# Side-chain swaps in a minibinder against a Halomonadaceae coiled-coil protein

The target is a coiled coil domain-containing protein from Halomonadaceae, possibly a single domain of it. Its binding site is a long, mostly helical surface of aliphatic, aromatic and charged side chains.

Target sequence: MSQRDEFIEEMKARLDEWNAEIDKLTAQARQASDEARVKYHEDIERLKQRQAETQQRLDELRHASEEAWDTVRQGMDDSWELMRKAFRDASSRFK

The binder is an 85-residue minibinder that meets this surface with two helices.

Starting design: SEEAKQKAREEKMSAILSFANRAMDDFLDFLDLSAKLLKKYDESDDEDEEEVKKEMKKEKKKEKKKIKKKIKKYQKEVDKAAAKL

This is the structural model for those sequences.
Amino acid sequence: MSQRDEFIEEMKARLDEWNAEIDKLTAQARQASDEARVKYHEDIERLKQRQAETQQRLDELRHASEEAWDTVRQGMDDSWELMRKAFRDASSRFK
Amino acid sequence: SEEAKQKAREEKMSAILSFANRAMDDFLDFLDLSAKLLKKYDESDDEDEEEVKKEMKKEKKKEKKKIKKKIKKYQKEVDKAAAKL
């Protein structure tokens, strides 16, 4: 399995963890007023759509050469981890 | 009052969801940039490959800085909403 394929499989696993965090927010959203729940549902559905788009974009990147892939791989990893850590910190402060 | 506390919780939740959506949009933009740069590299001839690789590294560094600044901004917005609790 190439380094590109390993990274793509790791990113899919990270997206599954992201989806689990979104499910936790969905459960918390059930406590909100009817008006707020409608807005949250839109935002949550948008997040799920973006997760699906991210998987699609990663699959499309499989066709790039291994040499070119390594040039961008670290940036993708760093950007994802920055987002994930900040989101996790923000959501833990919710409680 | 309990109504004021409930509204503050709803405002904080809205800020967290807004953060998540904007951060994911930024990541998707970074993936689109990456795909464009990879395609340019794969379509280049041998004489241009080192120039394209230098461009890729520069654009990657620039975009990472942009994302970092935006994430700090989103975090401040969540903190502001959280302070109302």
């Amino acid at each position: 399995m190439s380094q590109r394929d390993e990274f793509i499989e790791e990113m899919k696993a990270r997206l599954d963890e992201w989806n689990a965090e979104i499910d936790k927010l969905t459960a918390q959203a059930r406590q909100a007023s009817d008006e707020a729940r409608v807005k949250y549902h839109e935002d949550i559905e948008r997040l799920k759509q973006r997760q699906a788009e991210t998987q699609q974009r990663l699959d499309e990147l499989r066709h790039a050469s291994e040499e070119a892939w390594d040039t961008v791989r670290q940036g993708m990893d760093d950007s994802w981890e920055l987002m994930r850590k900040a989101f996790r910190d923000a959501s833990s402060r919710f409680k | 009052s309990e109504e004021a506390k409930q509204k503050a919780r709803e405002e904080k939740m809205s800020a967290i969801l807004s953060f998540a959506n904007r951060a994911m949009d930024d990541f998707l933009d970074f993936l689109d940039l990456s795909a464009k740069l990879l395609k340019k590299y794969d379509e280049s001839d041998d004489e241009d490959e080192e120039e394209v690789k230098k461009e890729m590294k520069k654009e990657k560094k620039k975009e990472k800085k942009k994302i970092k600044k935006k994430i700090k901004k989103y975090q401040k917005e969540v903190d502001k909403a959280a302070a109302k609790l």

All structures and outcomes here are computed predictions, and none has been tested experimentally. Each round applies one or more swaps to the running best, initially the starting design. Target residues are always marked as such; all others belong to the binder.

## Round 1: Leu28Arg

What happens when Leu28, on the binder's first helix, becomes a positively charged arginine?

Predicted affinity stays about level, so the starting design remains the running best. Leucine rests against target Arg50, Glu53 and Thr54. Arginine forms a salt bridge with target Glu53, but also brings its charge near target Arg50 and Arg57. Attraction and repulsion may roughly cancel.

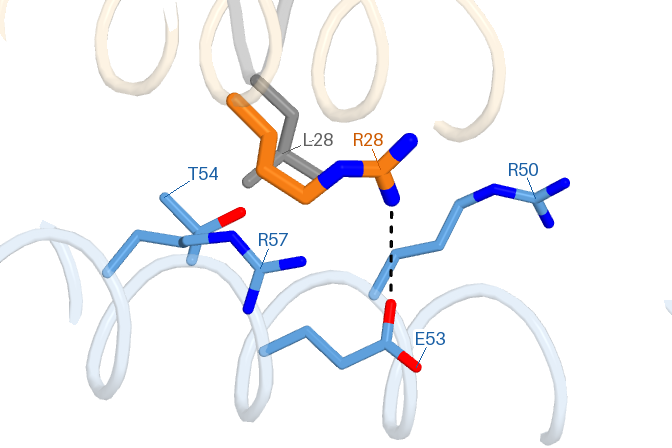
Leu28Arg, with the old side chain in gray, the new one in orange, and target Arg50, Glu53, Thr54 and Arg57 in blue. These views use one predicted model apiece and draw its polar contacts as dashes; a bond that most other predictions lack is treated as absent in the text.

## Round 2: Ala20Leu

How does the design respond when Ala20, on the first helix, grows into leucine?

It scores below the running best, and the swap is dropped. Alanine nestles against target Trp18, Leu47 and Phe87. Leucine, though larger, loses target Trp18, and nearby Phe19 and Met24 lose target Phe87 and Trp80, respectively. The space is probably too tight for leucine to fit without disturbing its neighbors.

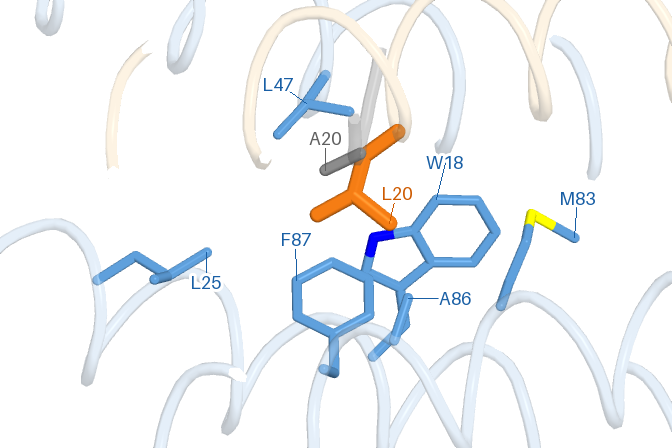
Ala20Leu among target Trp18, Leu25, Leu47 and Phe87.

## Round 3: Lys60Val

What does trading Lys60, on the second helix, for valine do?

Predicted affinity rises, and Lys60Val joins the running best. Lysine lies against target Gly75, whereas valine meets target Val72. On the other helix, Phe27 gains target Met76 and Arg9 gains target Phe94. A compact nonpolar side chain plausibly suits this uncharged patch better than a long, flexible, charged one.

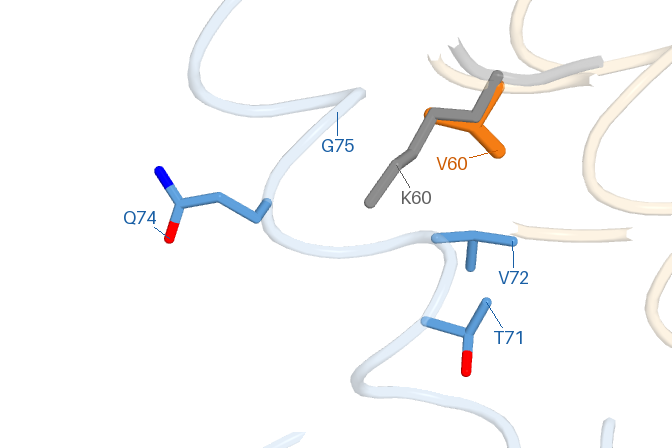
Lys60Val beside target Thr71, Val72, Gln74 and Gly75.

## Round 4: Ile16Ala

Ile16, on the first helix, is shortened to alanine. What follows?

The swap is predicted to weaken binding, so isoleucine stays. It reaches target Leu25, Phe87, Ser91 and Phe94, while alanine manages only target Ala90 and Phe94. Isoleucine bridges hydrophobic residues from distant parts of the target chain, and a lone methyl group likely leaves that space underfilled.

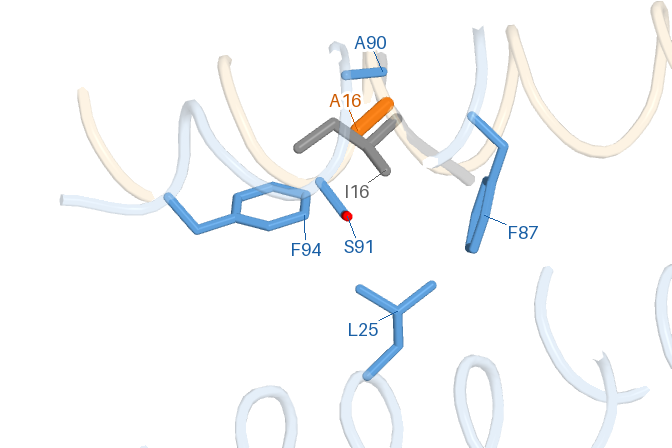
Ile16Ala with target Leu25, Phe87, Ala90, Ser91 and Phe94.

## Round 5: Ile71Arg

How does arginine fare in place of Ile71 on the second helix?

The predicted effect is negative, and the swap is discarded. Isoleucine touches target Met83; arginine gives that up for target Ala86 and forms no salt bridge. Contacts elsewhere shift in both directions. The likely cost is replacing hydrophobic packing with a charge that finds no partner.

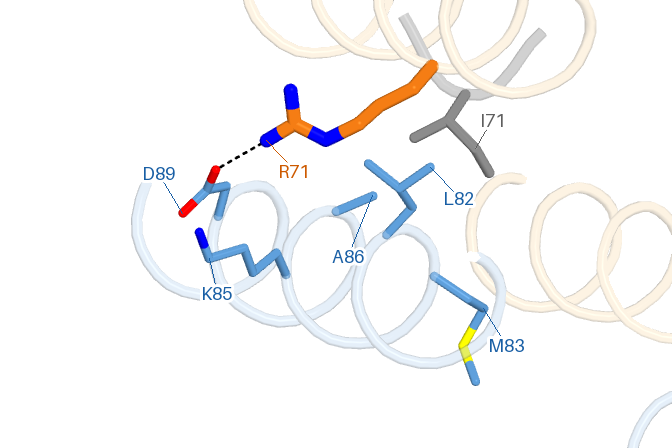
Ile71Arg near target Leu82, Met83, Lys85, Ala86 and Asp89.

## Round 6: Glu49Ser

What comes of changing Glu49, on the second helix, to a small, neutral serine?

The variant scores about level with the running best and is not kept. Glutamate sits near the like charge of target Glu67, while serine makes no lasting contact with the target. The repulsion it removes may be mild, as is common where water screens charges.

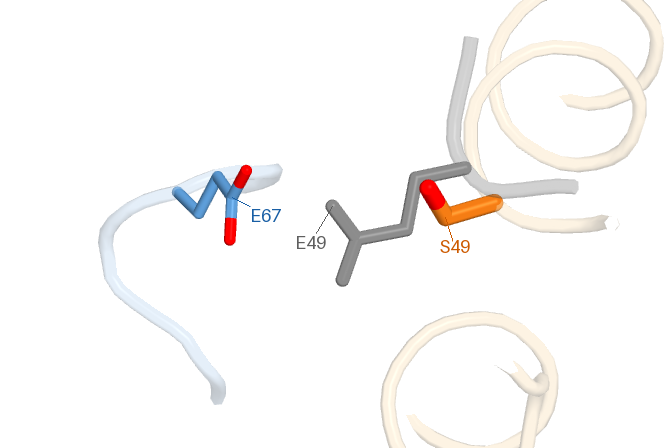
Glu49Ser opposite target Glu67.

## Round 7: Leu28Ile + Phe30Met

On the first helix, Leu28 becomes isoleucine and Phe30 becomes methionine. How does the pair compare?

It scores above the running best, and both swaps are carried forward. Isoleucine keeps target Arg50 and Thr54 but lets go of target Glu53. Methionine keeps the ring's partners, target Gly75 and Met76, and adds target Ser79. Nearby, Ser34 gains target Met76 and Leu37 gains target Val72. The new shapes may let the helix settle more closely, though neither swap can be credited alone.

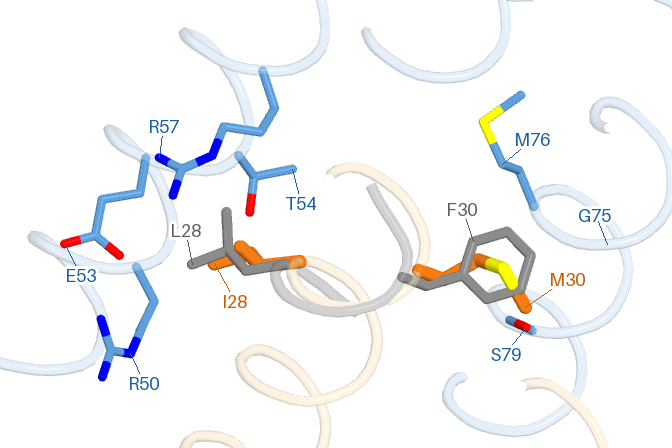
Leu28Ile + Phe30Met with target Arg50, Thr54, Gly75, Met76 and Ser79.

## Round 8: Lys68Glu

Does reversing the charge at Lys68, on the second helix, with glutamate change anything?

The swap is predicted to be harmless but no help, and lysine stays. Either side chain leans on target Leu82. That contact presumably uses the carbon stem both residues share, leaving the sign of the tip unimportant.

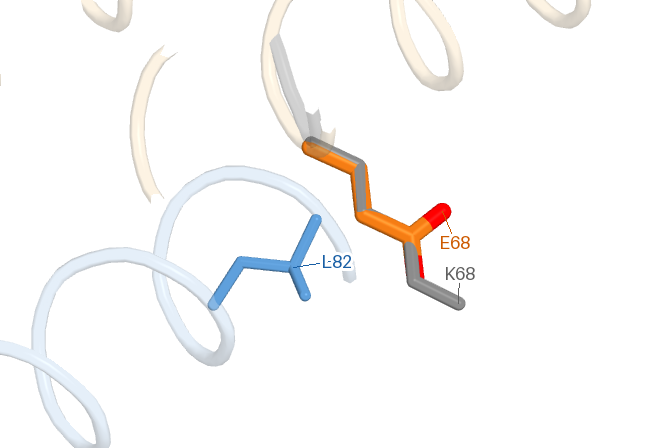
Lys68Glu next to target Leu82.

## Round 9: Lys12Leu

What is the effect of leucine in place of Lys12, early in the first helix?

It is predicted to strengthen binding and enters the running best. Lysine touches target Phe94; leucine keeps that contact and adds target Arg93. A neutral, nonpolar side chain can probably cover the aromatic ring and the arginine's stem without bringing more positive charge to this basic end of the target.

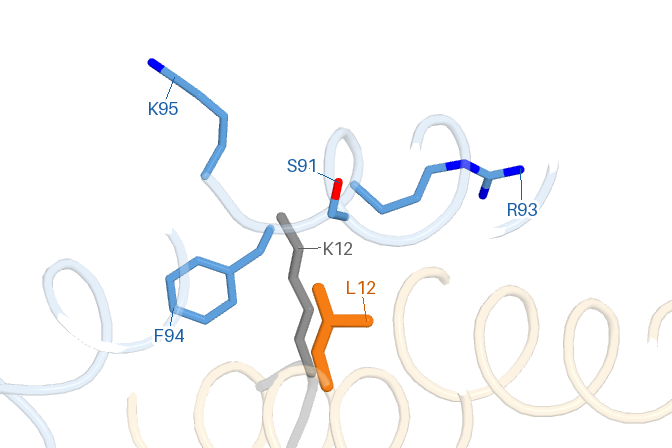
Lys12Leu alongside target Ser91, Arg93, Phe94 and Lys95.

## Round 10: Asp32Leu

Asp32, on the first helix, gives way to leucine. Which way does the prediction move?

Predicted affinity hardly moves, and aspartate is retained. Leucine still lies against target Arg57 but cannot make aspartate's salt bridge with it, while neighboring Leu31 picks up target Leu58. Either the bridge contributes little or the new packing offsets its loss.

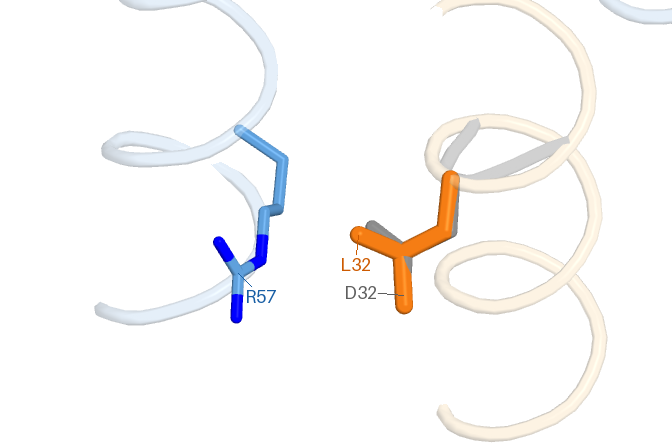
Asp32Leu facing target Arg57.

## Round 11: Met24Leu

How does a branched leucine compare with the flexible Met24 of the first helix?

The two score about the same, so methionine stays. Both touch target Trp18 and Arg50, but leucine exchanges target Trp80 for target Gln51. The position seems to accept either of these similarly sized hydrophobic residues.

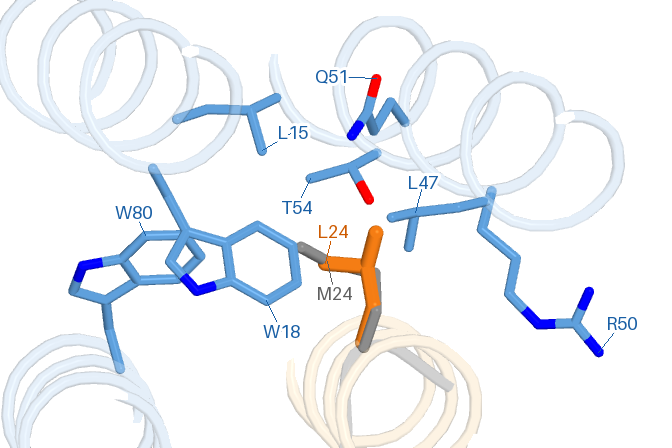
Met24Leu amid target Trp18, Arg50, Gln51 and Trp80.

## Round 12: Ala20Val + Lys64Ser

What results when Ala20, on the first helix, becomes valine and Lys64, on the second, becomes serine?

The predicted effect is neutral, and neither swap is kept. Valine holds alanine's partners, target Trp18, Leu47 and Phe87, and adds target Ile22. Serine loses lysine's salt bridge to target Asp78 and only grazes target Gly75 and Ser79. A gain may be masking a loss, or both may be minor. The contacts suggest that valine fits position 20 more easily than the longer leucine.

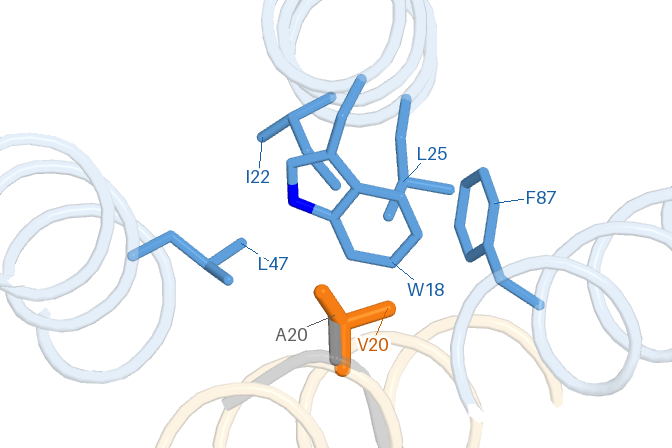
Ala20Val surrounded by target Trp18, Ile22, Leu25, Leu47 and Phe87.

## Round 13: Gln75Glu

What does a negative charge do when Gln75, on the second helix, becomes glutamate?

Predicted affinity is essentially unchanged, as is the running best. Glutamine merely brushes target Ala86, Asp89, Ala90 and Arg93. Glutamate settles against target Ala86 without a salt bridge to target Arg93, so its charge appears to go unused.

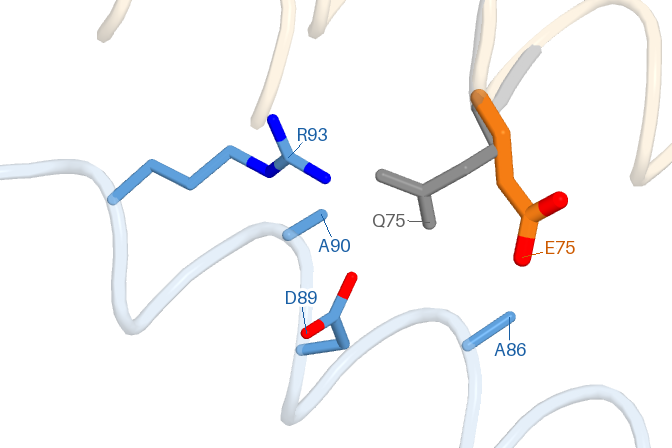
Gln75Glu across from target Ala86, Asp89, Ala90 and Arg93.

## Round 14: Leu17Ala + Asp79Ser

Leu17, on the first helix, shrinks to alanine while Asp79, on the second, becomes serine. Where does this variant land?

It scores roughly even with the running best and is set aside. Alanine keeps leucine's partners, target Tyr40 and Asp43. Serine replaces a salt bridge to target Arg93 with a hydrogen bond and removes a like charge near target Asp89. Each smaller residue preserves part of the old role, which may explain the tie.

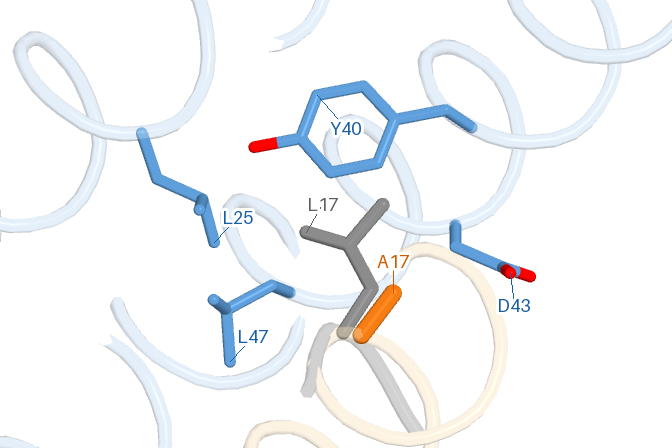
Leu17Ala with target Leu25, Tyr40, Asp43 and Leu47.

## Round 15: Ile71Gly

What if Ile71, on the second helix, becomes glycine?

The swap is predicted to be harmful and is rejected. In the running best, isoleucine sits against target Leu82 and Met83. Glycine makes no stable contact, and Lys68 also loses target Leu82. Glycine may loosen the helix too, but since helix-friendly arginine also scores below isoleucine, lost hydrophobic packing is the likelier shared cause.

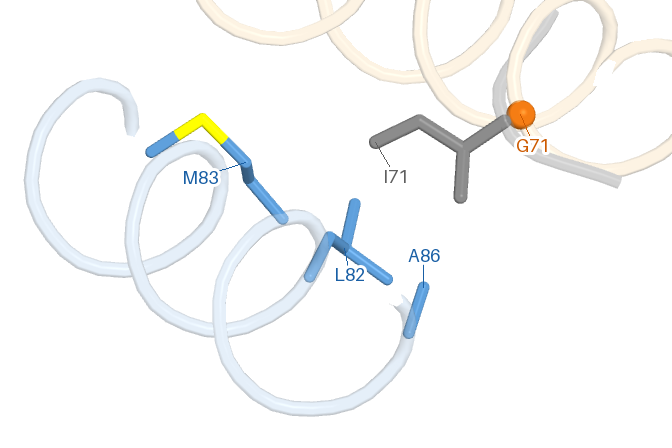
Ile71Gly beside target Leu82, Met83 and Ala86.

## Round 16: Leu12Ile + Lys53Val

How does the design fare with isoleucine for Leu12, on the first helix, and valine for Lys53, on the second?

Predicted affinity holds steady, and neither swap is adopted. Isoleucine covers target Arg93 and Phe94 as leucine does. Valine gives up lysine's contact with target Ala68 and scarcely reaches target Thr71. The first change looks conservative and the second peripheral, although their effects are not separated here.

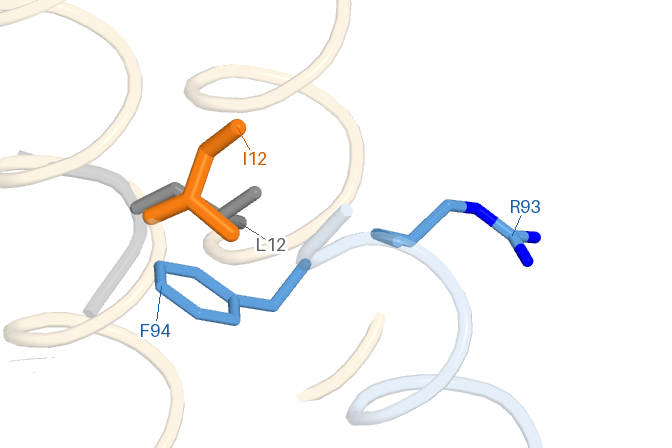
Leu12Ile against target Arg93 and Phe94.

## Round 17: Lys80Glu

Near the end of the second helix, Lys80 becomes glutamate. What does this reversal do?

It has no clear predicted effect, so lysine remains. Neither side chain keeps up any contact with the target, which probably explains the indifference to charge.

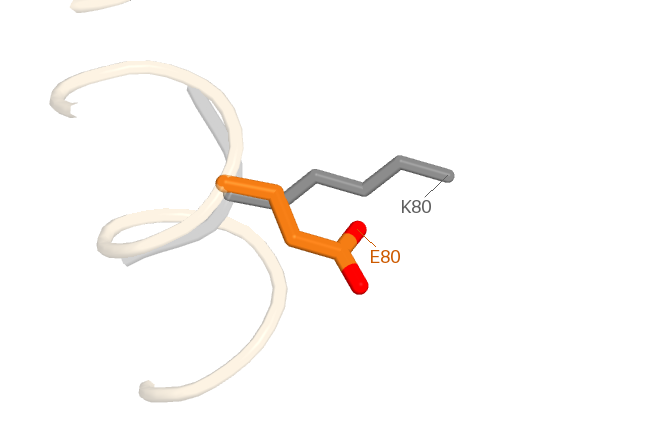
Lys80Glu, with no target residue near enough to be drawn.

## Round 18: Leu12Phe + Leu38Phe

What happens when Leu12 and Leu38, toward opposite ends of the first helix, both become phenylalanine?

Predicted affinity falls, and both leucines stay. Phe12 keeps target Arg93 and Phe94. Phe38 keeps target Ala64, Ala68, Trp69 and Val72 and adds target Leu61. However, Ser34 loses target Val72, and Asp42 loses its hydrogen bond to target Ser65. Extra bulk may prop the helix away from the target, but the fall cannot be assigned to either swap alone.

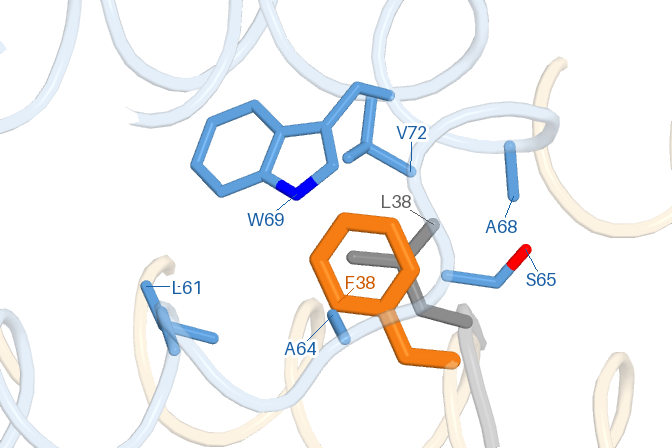
Leu38Phe among target Leu61, Ala64, Ser65, Ala68, Trp69 and Val72.

## Lys12Leu + Leu28Ile + Phe30Met + Lys60Val

The overall best is the design from round 9. It carries these four swaps, scores far above the starting design and has a confidently predicted interface.

Final design: SEEAKQKAREELMSAILSFANRAMDDFIDMLDLSAKLLKKYDESDDEDEEEVKKEMKKEVKKEKKKIKKKIKKYQKEVDKAAAKL

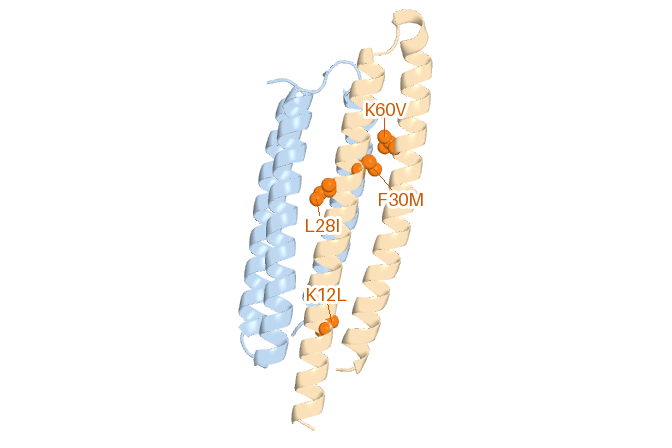
The whole final complex, with the target in pale blue, the binder in pale orange and the side chains that differ from the start as orange spheres.

## What this target wants from a binder

The predictions favor a long hydrophobic stripe on the first helix. Position 16 prefers isoleucine to alanine near target Leu25, while position 20 suits something small against target Trp18, Leu47 and Phe87: alanine, or perhaps valine. Position 12 favors an aliphatic residue over lysine beside target Arg93 and Phe94. Position 24 accepts methionine or leucine, and Ile28 and Met30 are favored as a pair. Met13, Phe27 and Leu38 also pack extensively in the model, though no round isolates their contributions.

On the second helix, the predictions favor branched nonpolar side chains, with Val60 against target Val72 and Ile71 against target Leu82 and Met83. Altering the charge at positions 49, 68, 75 or 80 makes little predicted difference, and neither does trading the salt bridge at position 32 for leucine.

The changes they disfavor are trimming Ile16 to alanine, replacing Ile71 with arginine or glycine, crowding position 20 with leucine, and placing phenylalanine at positions 12 and 38 together. Overall, predicted affinity responds more to nonpolar side chains sized to their spaces than to adjustments of charge around the rim.